Q: A glutamine sits among acidic and hydrophobic neighbours on a mostly helical patch of Exodeoxyribonuclease VIII from Pseudomonadota. What does a nanobody need to fit there?

The target sequence is: MKNKAVRQYHLADHRNRVEAAINSLPNPGDPEAAESFAKAEGVLNTAKRYLGDELYDQFRITLDDMKPEYVG

The starting nanobody is: EVQLVESGGGLVQPGGSLTLSCAASGFKFRLYTMAWYRQAPGKKRELVAGINRRGSTEYMDSVKGRFTISRDNAKNSVYLQMNSLRAEDTAVYYCAAALSSGPPSESEYDYWGQGTLVTVSS

Predicted complex (target, then binder):
Amino acid sequence: MKNKAVRQYHLADHRNRVEAAINSLPNPGDPEAAESFAKAEGVLNTAKRYLGDELYDQFRITLDDMKPEYVG
Amino acid sequence: EVQLVESGGGLVQPGGSLTLSCAASGFKFRLYTMAWYRQAPGKKRELVAGINRRGSTEYMDSVKGRFTISRDNAKNSVYLQMNSLRAEDTAVYYCAAALSSGPPSESEYDYWGQGTLVTVSS
Repeated sequence: MKNKAVRQYHLADHRNRVEAAINSLPNPGDPEAAESFAKAEGVLNTAKRYLGDELYDQFRITLDDMKPEYVG
Repeated sequence: EVQLVESGGGLVQPGGSLTLSCAASGFKFRLYTMAWYRQAPGKKRELVAGINRRGSTEYMDSVKGRFTISRDNAKNSVYLQMNSLRAEDTAVYYCAAALSSGPPSESEYDYWGQGTLVTVSS
């Protein structure tokens, strides 16, 4: 029971971190766009072990769809 | 402080039209898939229409050709034009947002509005 609550807390915390990183992205074409995108990718990579495969894959697919706009 | 605020619901006759609006704040609207869901009394909530960040749309079968979803990223708003309304369209309509590139399942929508009531009645 405690272990389930701790896992749910870490999942929610890391989901929030990934969402915040994505919501902080500048517009594509802004001077910092590529660097900010790489930072968001880093946040997702760090979160992987806490999110589980399904949620990680959903975020990964979303970032991959966005990537050409940010880094070409 | 994410907000999704629906408006435009009301009473309309069968065959009539309504436009629903959803104003969003507190997140980067342009990156989100937006959807309209509806829930009639005693029924499960169901997807009506969705539109992804690139403008690609999907519709439930019973509303195809009658309803049109659209978005305006400059106004942080999503719309549902509802034409040829029928009694079975009576429901509370909800605006929802998900950070996803594929069609989201209902559980992937992180943010939901409070709903706007549409009543189709003679």

A: Everything said here about binding comes from computed structures and outcomes, with nothing measured. Each step is compared with the parent sequence, meaning the best design so far. Residues are numbered sequentially along each chain, without an antibody numbering scheme.

Q: What does R53N do in the binder's CDR2?

A: It is predicted to weaken binding. The mutation removes a positive charge, but neither version docks reliably, so contacts cannot explain the result.

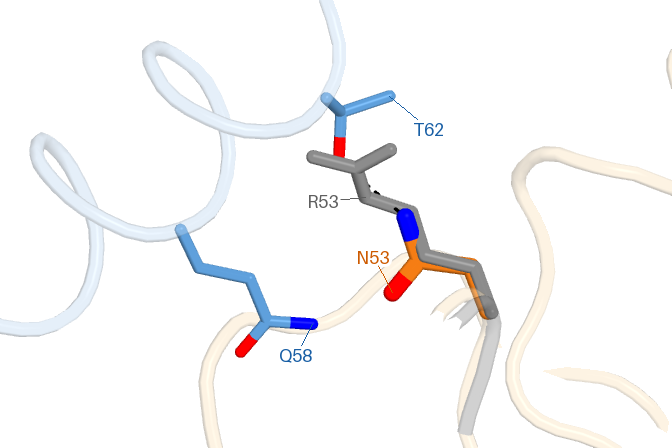
R53N near target Q58 and T62, with the old binder overlaid on the new pose (old side chain gray, new orange, target residues blue). The close-ups each come from a single predicted structure, whose polar contacts are dashed; the description keeps to bonds found in a majority of the models.

Q: And S100D, in CDR3?

A: The calculation disfavors it. The binder's placement is uncertain with either serine or aspartate, leaving the cause open.

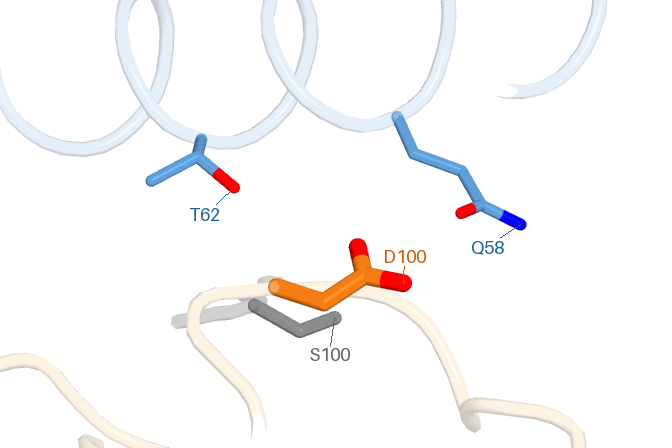
S100D beside target Q58 and T62.

Q: What about R30F, in CDR1?

A: It underperforms in silico. Trading a charge for an aromatic ring still gives no dependable pose to interpret, and the starting design remains the parent sequence.

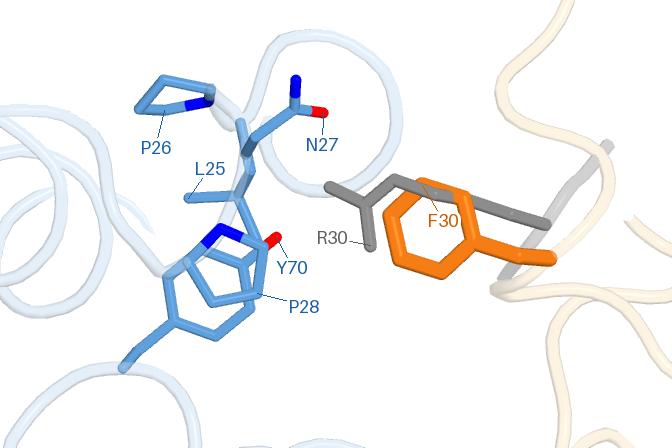
R30F with target L25, P26, N27, P28 and Y70.

Q: How does D110E fare in CDR3?

A: It is predicted to strengthen binding and is carried forward. The previously unsettled binder now takes a defined position, with its E110 close to target E19. Like charges repel, so that pairing does not explain the gain, though the longer side chain may give the carboxylate more freedom in where it sits.

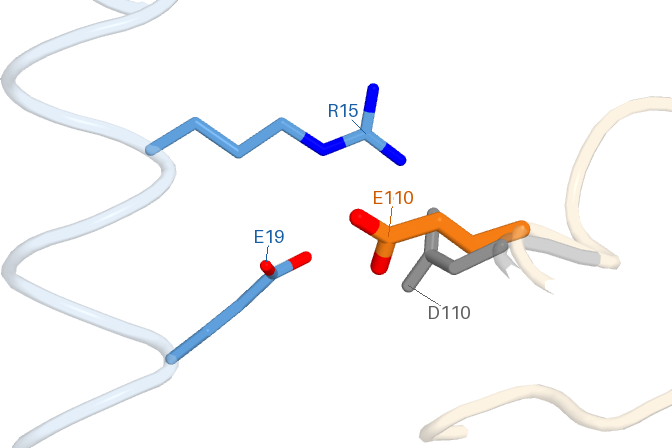
D110E with target R15 and E19.

Q: What happens with S101D in the same loop?

A: This is expected to be a much weaker binder. In the parent sequence, S101 rests against target D65. Aspartate would put two negative charges together there, which may be why the complex loses its defined arrangement.

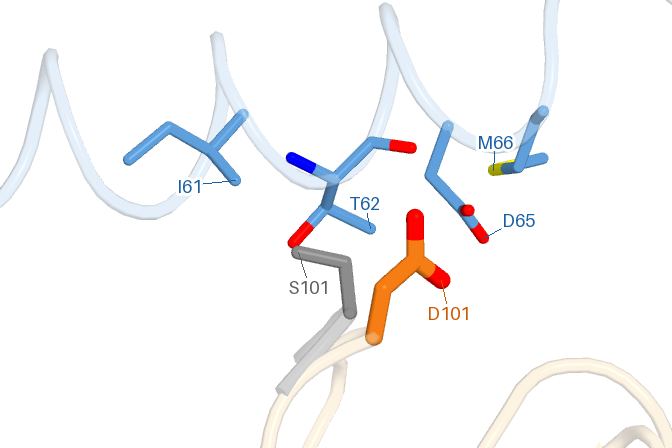
S101D overlaid on the earlier pose, with target I61, T62, D65 and M66.

Q: And R53S, back in CDR2?

A: It is strongly disfavored by the calculation. Binder R53 forms salt bridges with target D65 and E69 and lies against M66. Serine has neither the charge nor the reach for those interactions, and the variant cannot be placed reliably.

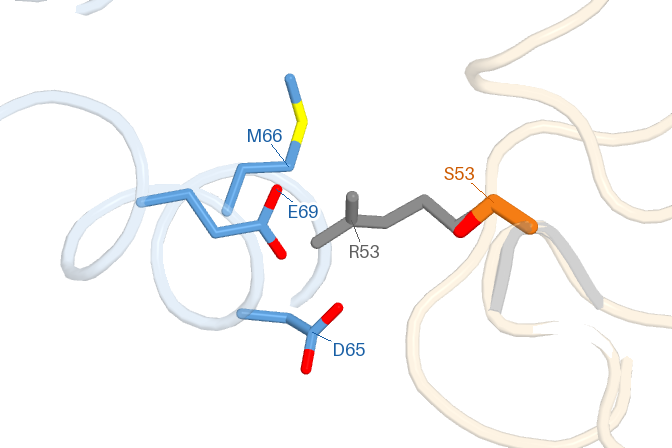
R53S overlaid on the earlier pose, with target D65, M66 and E69.

Q: What does L31E do in CDR1?

A: It is predicted to be very harmful. Binder L31 nestles against the hydrophobic target residues I22 and M66, whereas the glutamate variant has no settled pose. Burying a carboxylate there probably costs hydration without supplying a partner for the charge.

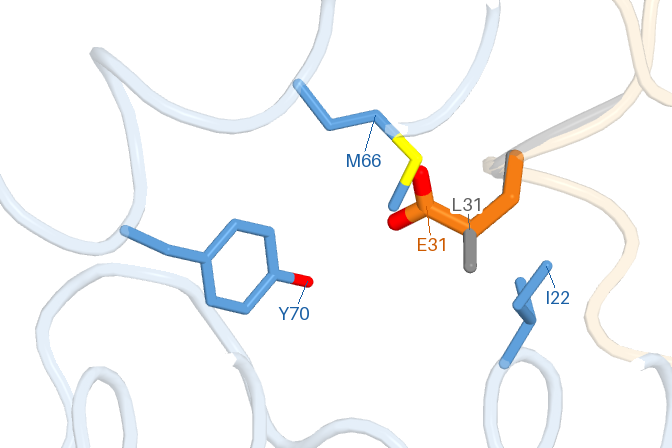
L31E overlaid on the earlier pose, with target I22, M66 and Y70.

Q: How about E108G, in CDR3?

A: It outperforms by a wide margin in silico, making E108G/D110E the parent sequence. Where glutamate leans on target Q58, glycine makes backbone hydrogen bonds to both R15 and Q58. Elsewhere, binder Y32 gains a hydrogen bond to target E19, and binder L99 gains packing against target E19 and F59. Binder R30 gives up its hydrogen bonds to target P26, N27 and Y70. Removing the side chain plausibly lets the loop approach more closely, while shedding negative charge near an acidic surface.

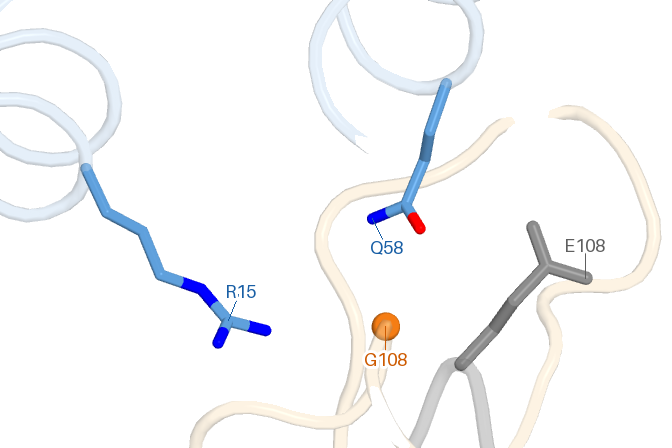
E108G with target R15 and Q58.

Q: What comes of S100G?

A: Predicted binding weakens sharply. Binder S100 sits against target Q58, and with glycine the docking becomes uncertain. Losing that small contact, loosening the loop, or both could be responsible.

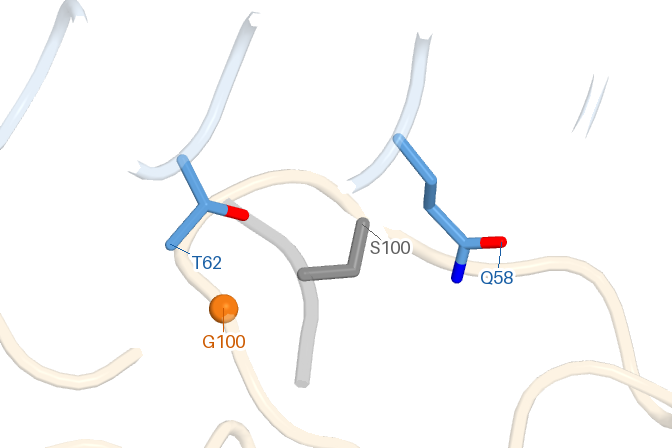
S100G near target Q58 and T62.

Q: And Y32N, in CDR1?

A: The calculation heavily disfavors it. Binder Y32 hydrogen-bonds to target E19 and N23. Asparagine can also form hydrogen bonds, but is probably too short to span the same gap, and no reliable pose remains.

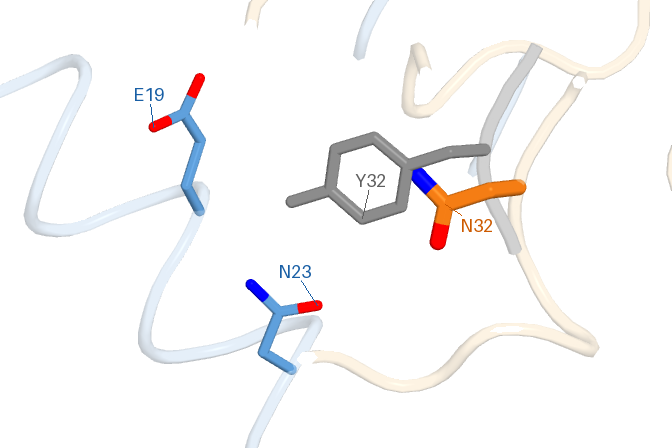
Y32N with target E19 and N23.

Q: How does S100K compare?

A: It underperforms badly in silico. The serine's contact with target Q58 gives way to an uncertain placement of the whole binder. Positive charge might seem suited to an acidic target, but with aspartate and glycine also disfavored, this position appears to need serine's particular size and polarity.

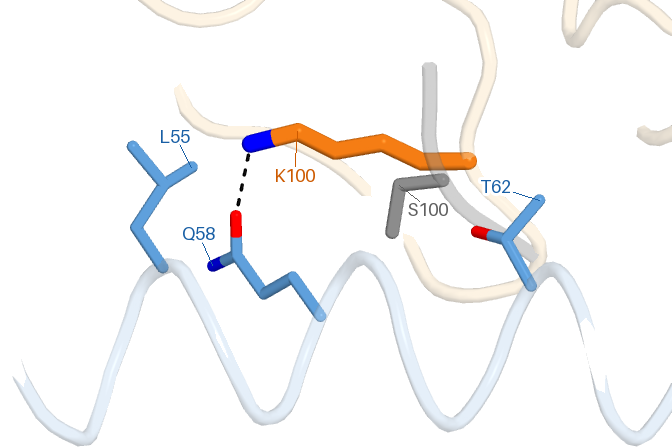
S100K with target L55, Q58 and T62.

Q: What about P104N, further along CDR3?

A: A much weaker binder is expected. Proline only grazes target Q58, and asparagine keeps no consistent contact. Hydrogen bonds also disappear between binder Y32 and target E19, the binder's L99 backbone and target Q58, and binder S105 and target E54. Such scattered losses suggest that proline's ring holds the loop in shape.

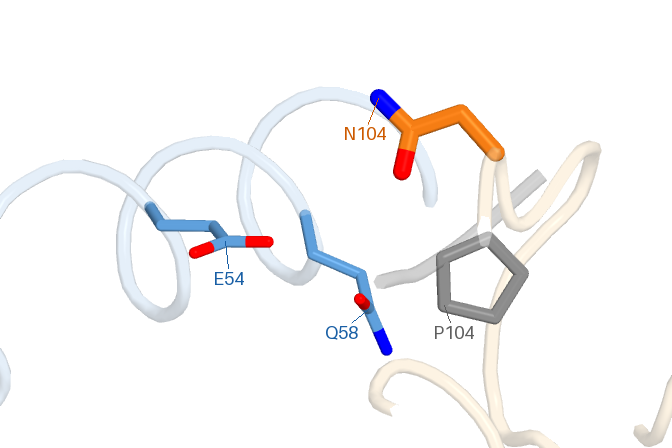
P104N with target E54 and Q58.

Q: What does G102R do?

A: It is predicted to be helpful, and the parent sequence becomes G102R/E108G/D110E. Neither glycine nor arginine at this CDR3 position touches the target consistently, and binder Y111 loses a hydrogen bond to target E19, so the contacts do not account for the gain. A better overall charge match or a less flexible loop is possible.

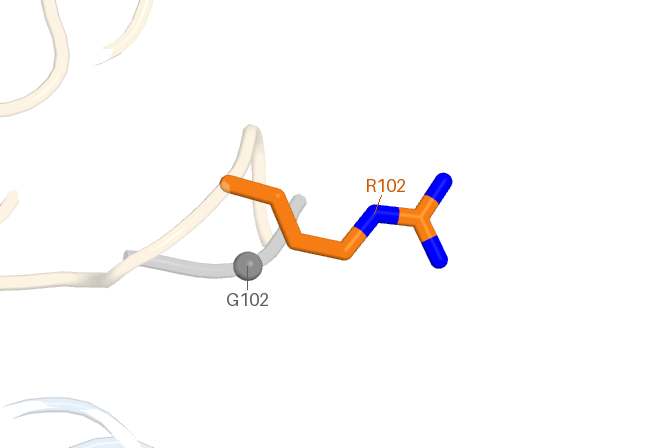
G102R, with no target residue near enough to be drawn.

Q: And R53Y?

A: It is predicted to weaken binding greatly. Arginine's salt bridges to target D65 and E69 give way to a tyrosine that just brushes D65 and M66. Binder S101 gains contacts with target T62 and D65, but binder R54 loses its salt bridge to D65. Binder Y32 and L99 also lose their contacts with target E19 and T62, respectively. Together with the asparagine and serine results, this points to a need for positive charge that bulk cannot meet.

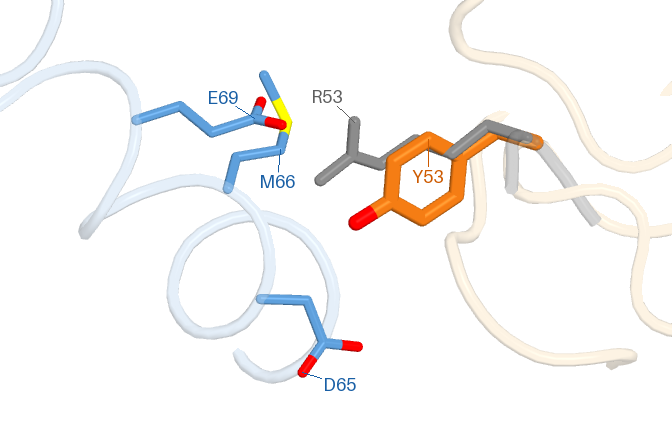
R53Y with target D65, M66 and E69.

Q: How does A98S fare, near the base of CDR3?

A: It is strongly disfavored by the calculation. Alanine makes only glancing contact with target Q58, and serine makes none that persists. Binder L31 gains packing against target I22, but binder L99 loses its backbone bond to target Q58 and its contact with F59. The bond from binder Y32 to target E19 goes too. The added hydroxyl may disturb how the neighbouring leucine is seated.

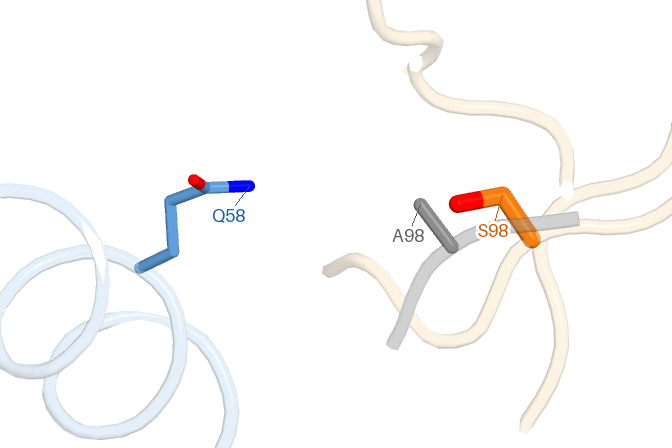
A98S near target Q58.

Q: What happens with R54E, in CDR2?

A: The mutation is predicted to be very harmful. Binder R54 forms salt bridges with target D65 and E69 and a hydrogen bond to the D65 backbone. Glutamate holds no lasting contact, probably because those acids repel it, and binder L99 also comes away from target T62.

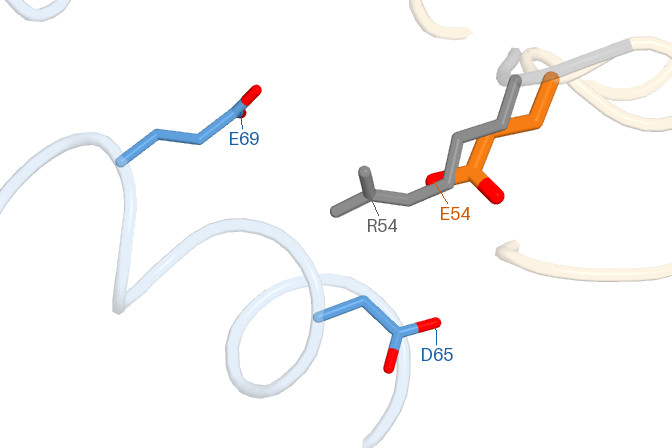
R54E with target D65 and E69.

Q: And P104Q?

A: It falls far below the parent sequence in silico. Binder P104 now rests against target Q58, while the glutamine variant has no dependable pose. As with asparagine, a flexible amide seems unable to replace proline's constraint on the backbone.

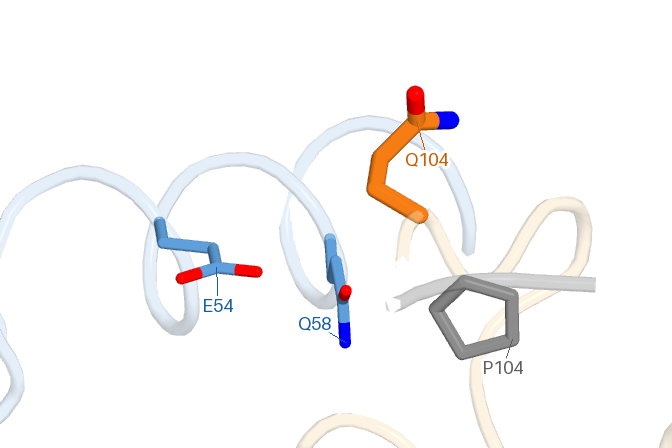
P104Q with target E54 and Q58.

Q: What does S100R do?

A: It is expected to give a far weaker binder. Serine fits against target Q58, but with arginine the complex is no longer well defined. This agrees with the other substitutions here, all of which suggest a close fit for a small polar side chain.

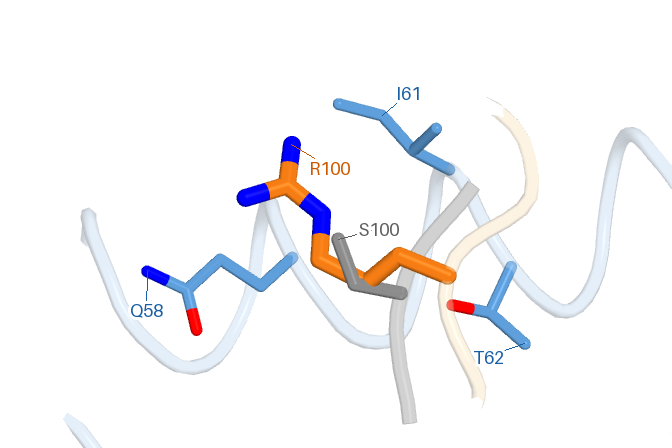
S100R with target Q58, I61 and T62.

Q: How about G108P?

A: A large loss of binding strength is predicted. Proline lies against target Q58 but lacks glycine's backbone hydrogen bonds to R15 and Q58. Binder R30 picks up contacts with target L25, P26 and N27, while binder Y32 loses target E19 and binder L99 loses target E19 and F59. This largely reverses the changes seen with E108G. Proline has no backbone NH and little freedom to bend, so it probably cannot copy glycine's geometry.

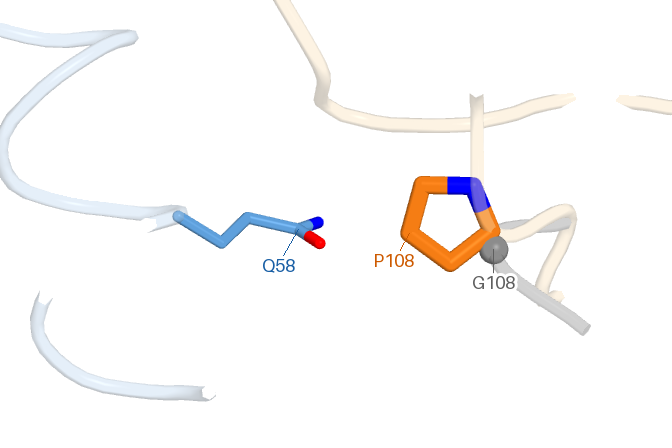
G108P near target Q58, with the old binder overlaid on the new pose.

Q: Which design comes out best overall?

A: G102R/E108G/D110E is expected to be a much stronger binder than the start, and its interface is predicted with confidence.

Its sequence is: EVQLVESGGGLVQPGGSLTLSCAASGFKFRLYTMAWYRQAPGKKRELVAGINRRGSTEYMDSVKGRFTISRDNAKNSVYLQMNSLRAEDTAVYYCAAALSSRPPSESGYEYWGQGTLVTVSS

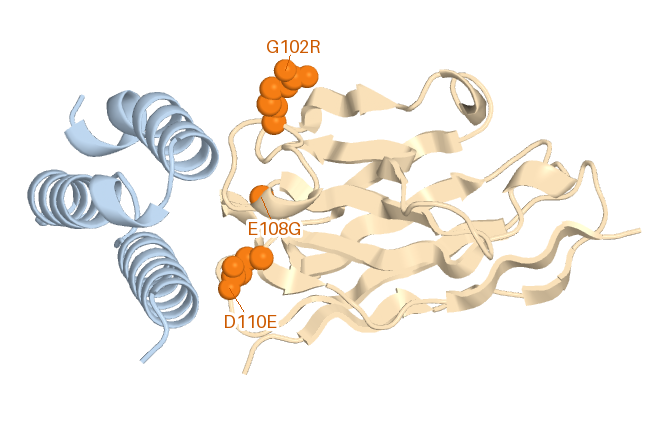
The whole final complex, with the target pale blue, the binder pale orange and the side chains that differ from the start as orange spheres.

Q: So what does this target want from a binder?

A: The predictions favor arginines at binder positions 53 and 54, facing target D65 and E69. In CDR1, they favor hydrophobic L31 against target M66, and the long reach of Y32 to target E19 and N23.

CDR3 gathers around the target's glutamine, Q58, with binder S100 and P104 against it and the backbones of L99 and G108 hydrogen-bonded to it. The L99 side chain, never varied here, also contacts target E19, I22, F59 and T62. Small residues are preferred at binder A98 and S101. Binder E110 forms a salt bridge with target R15 in the final model despite the nearby E19, and binder R102 is favored without a steady contact.

The calculations argue against acids at binder positions 31, 54 and 101, against replacing R53, Y32 or S100, and against giving up the proline at 104 or the glycine at 108, which appear to shape the loop for this surface.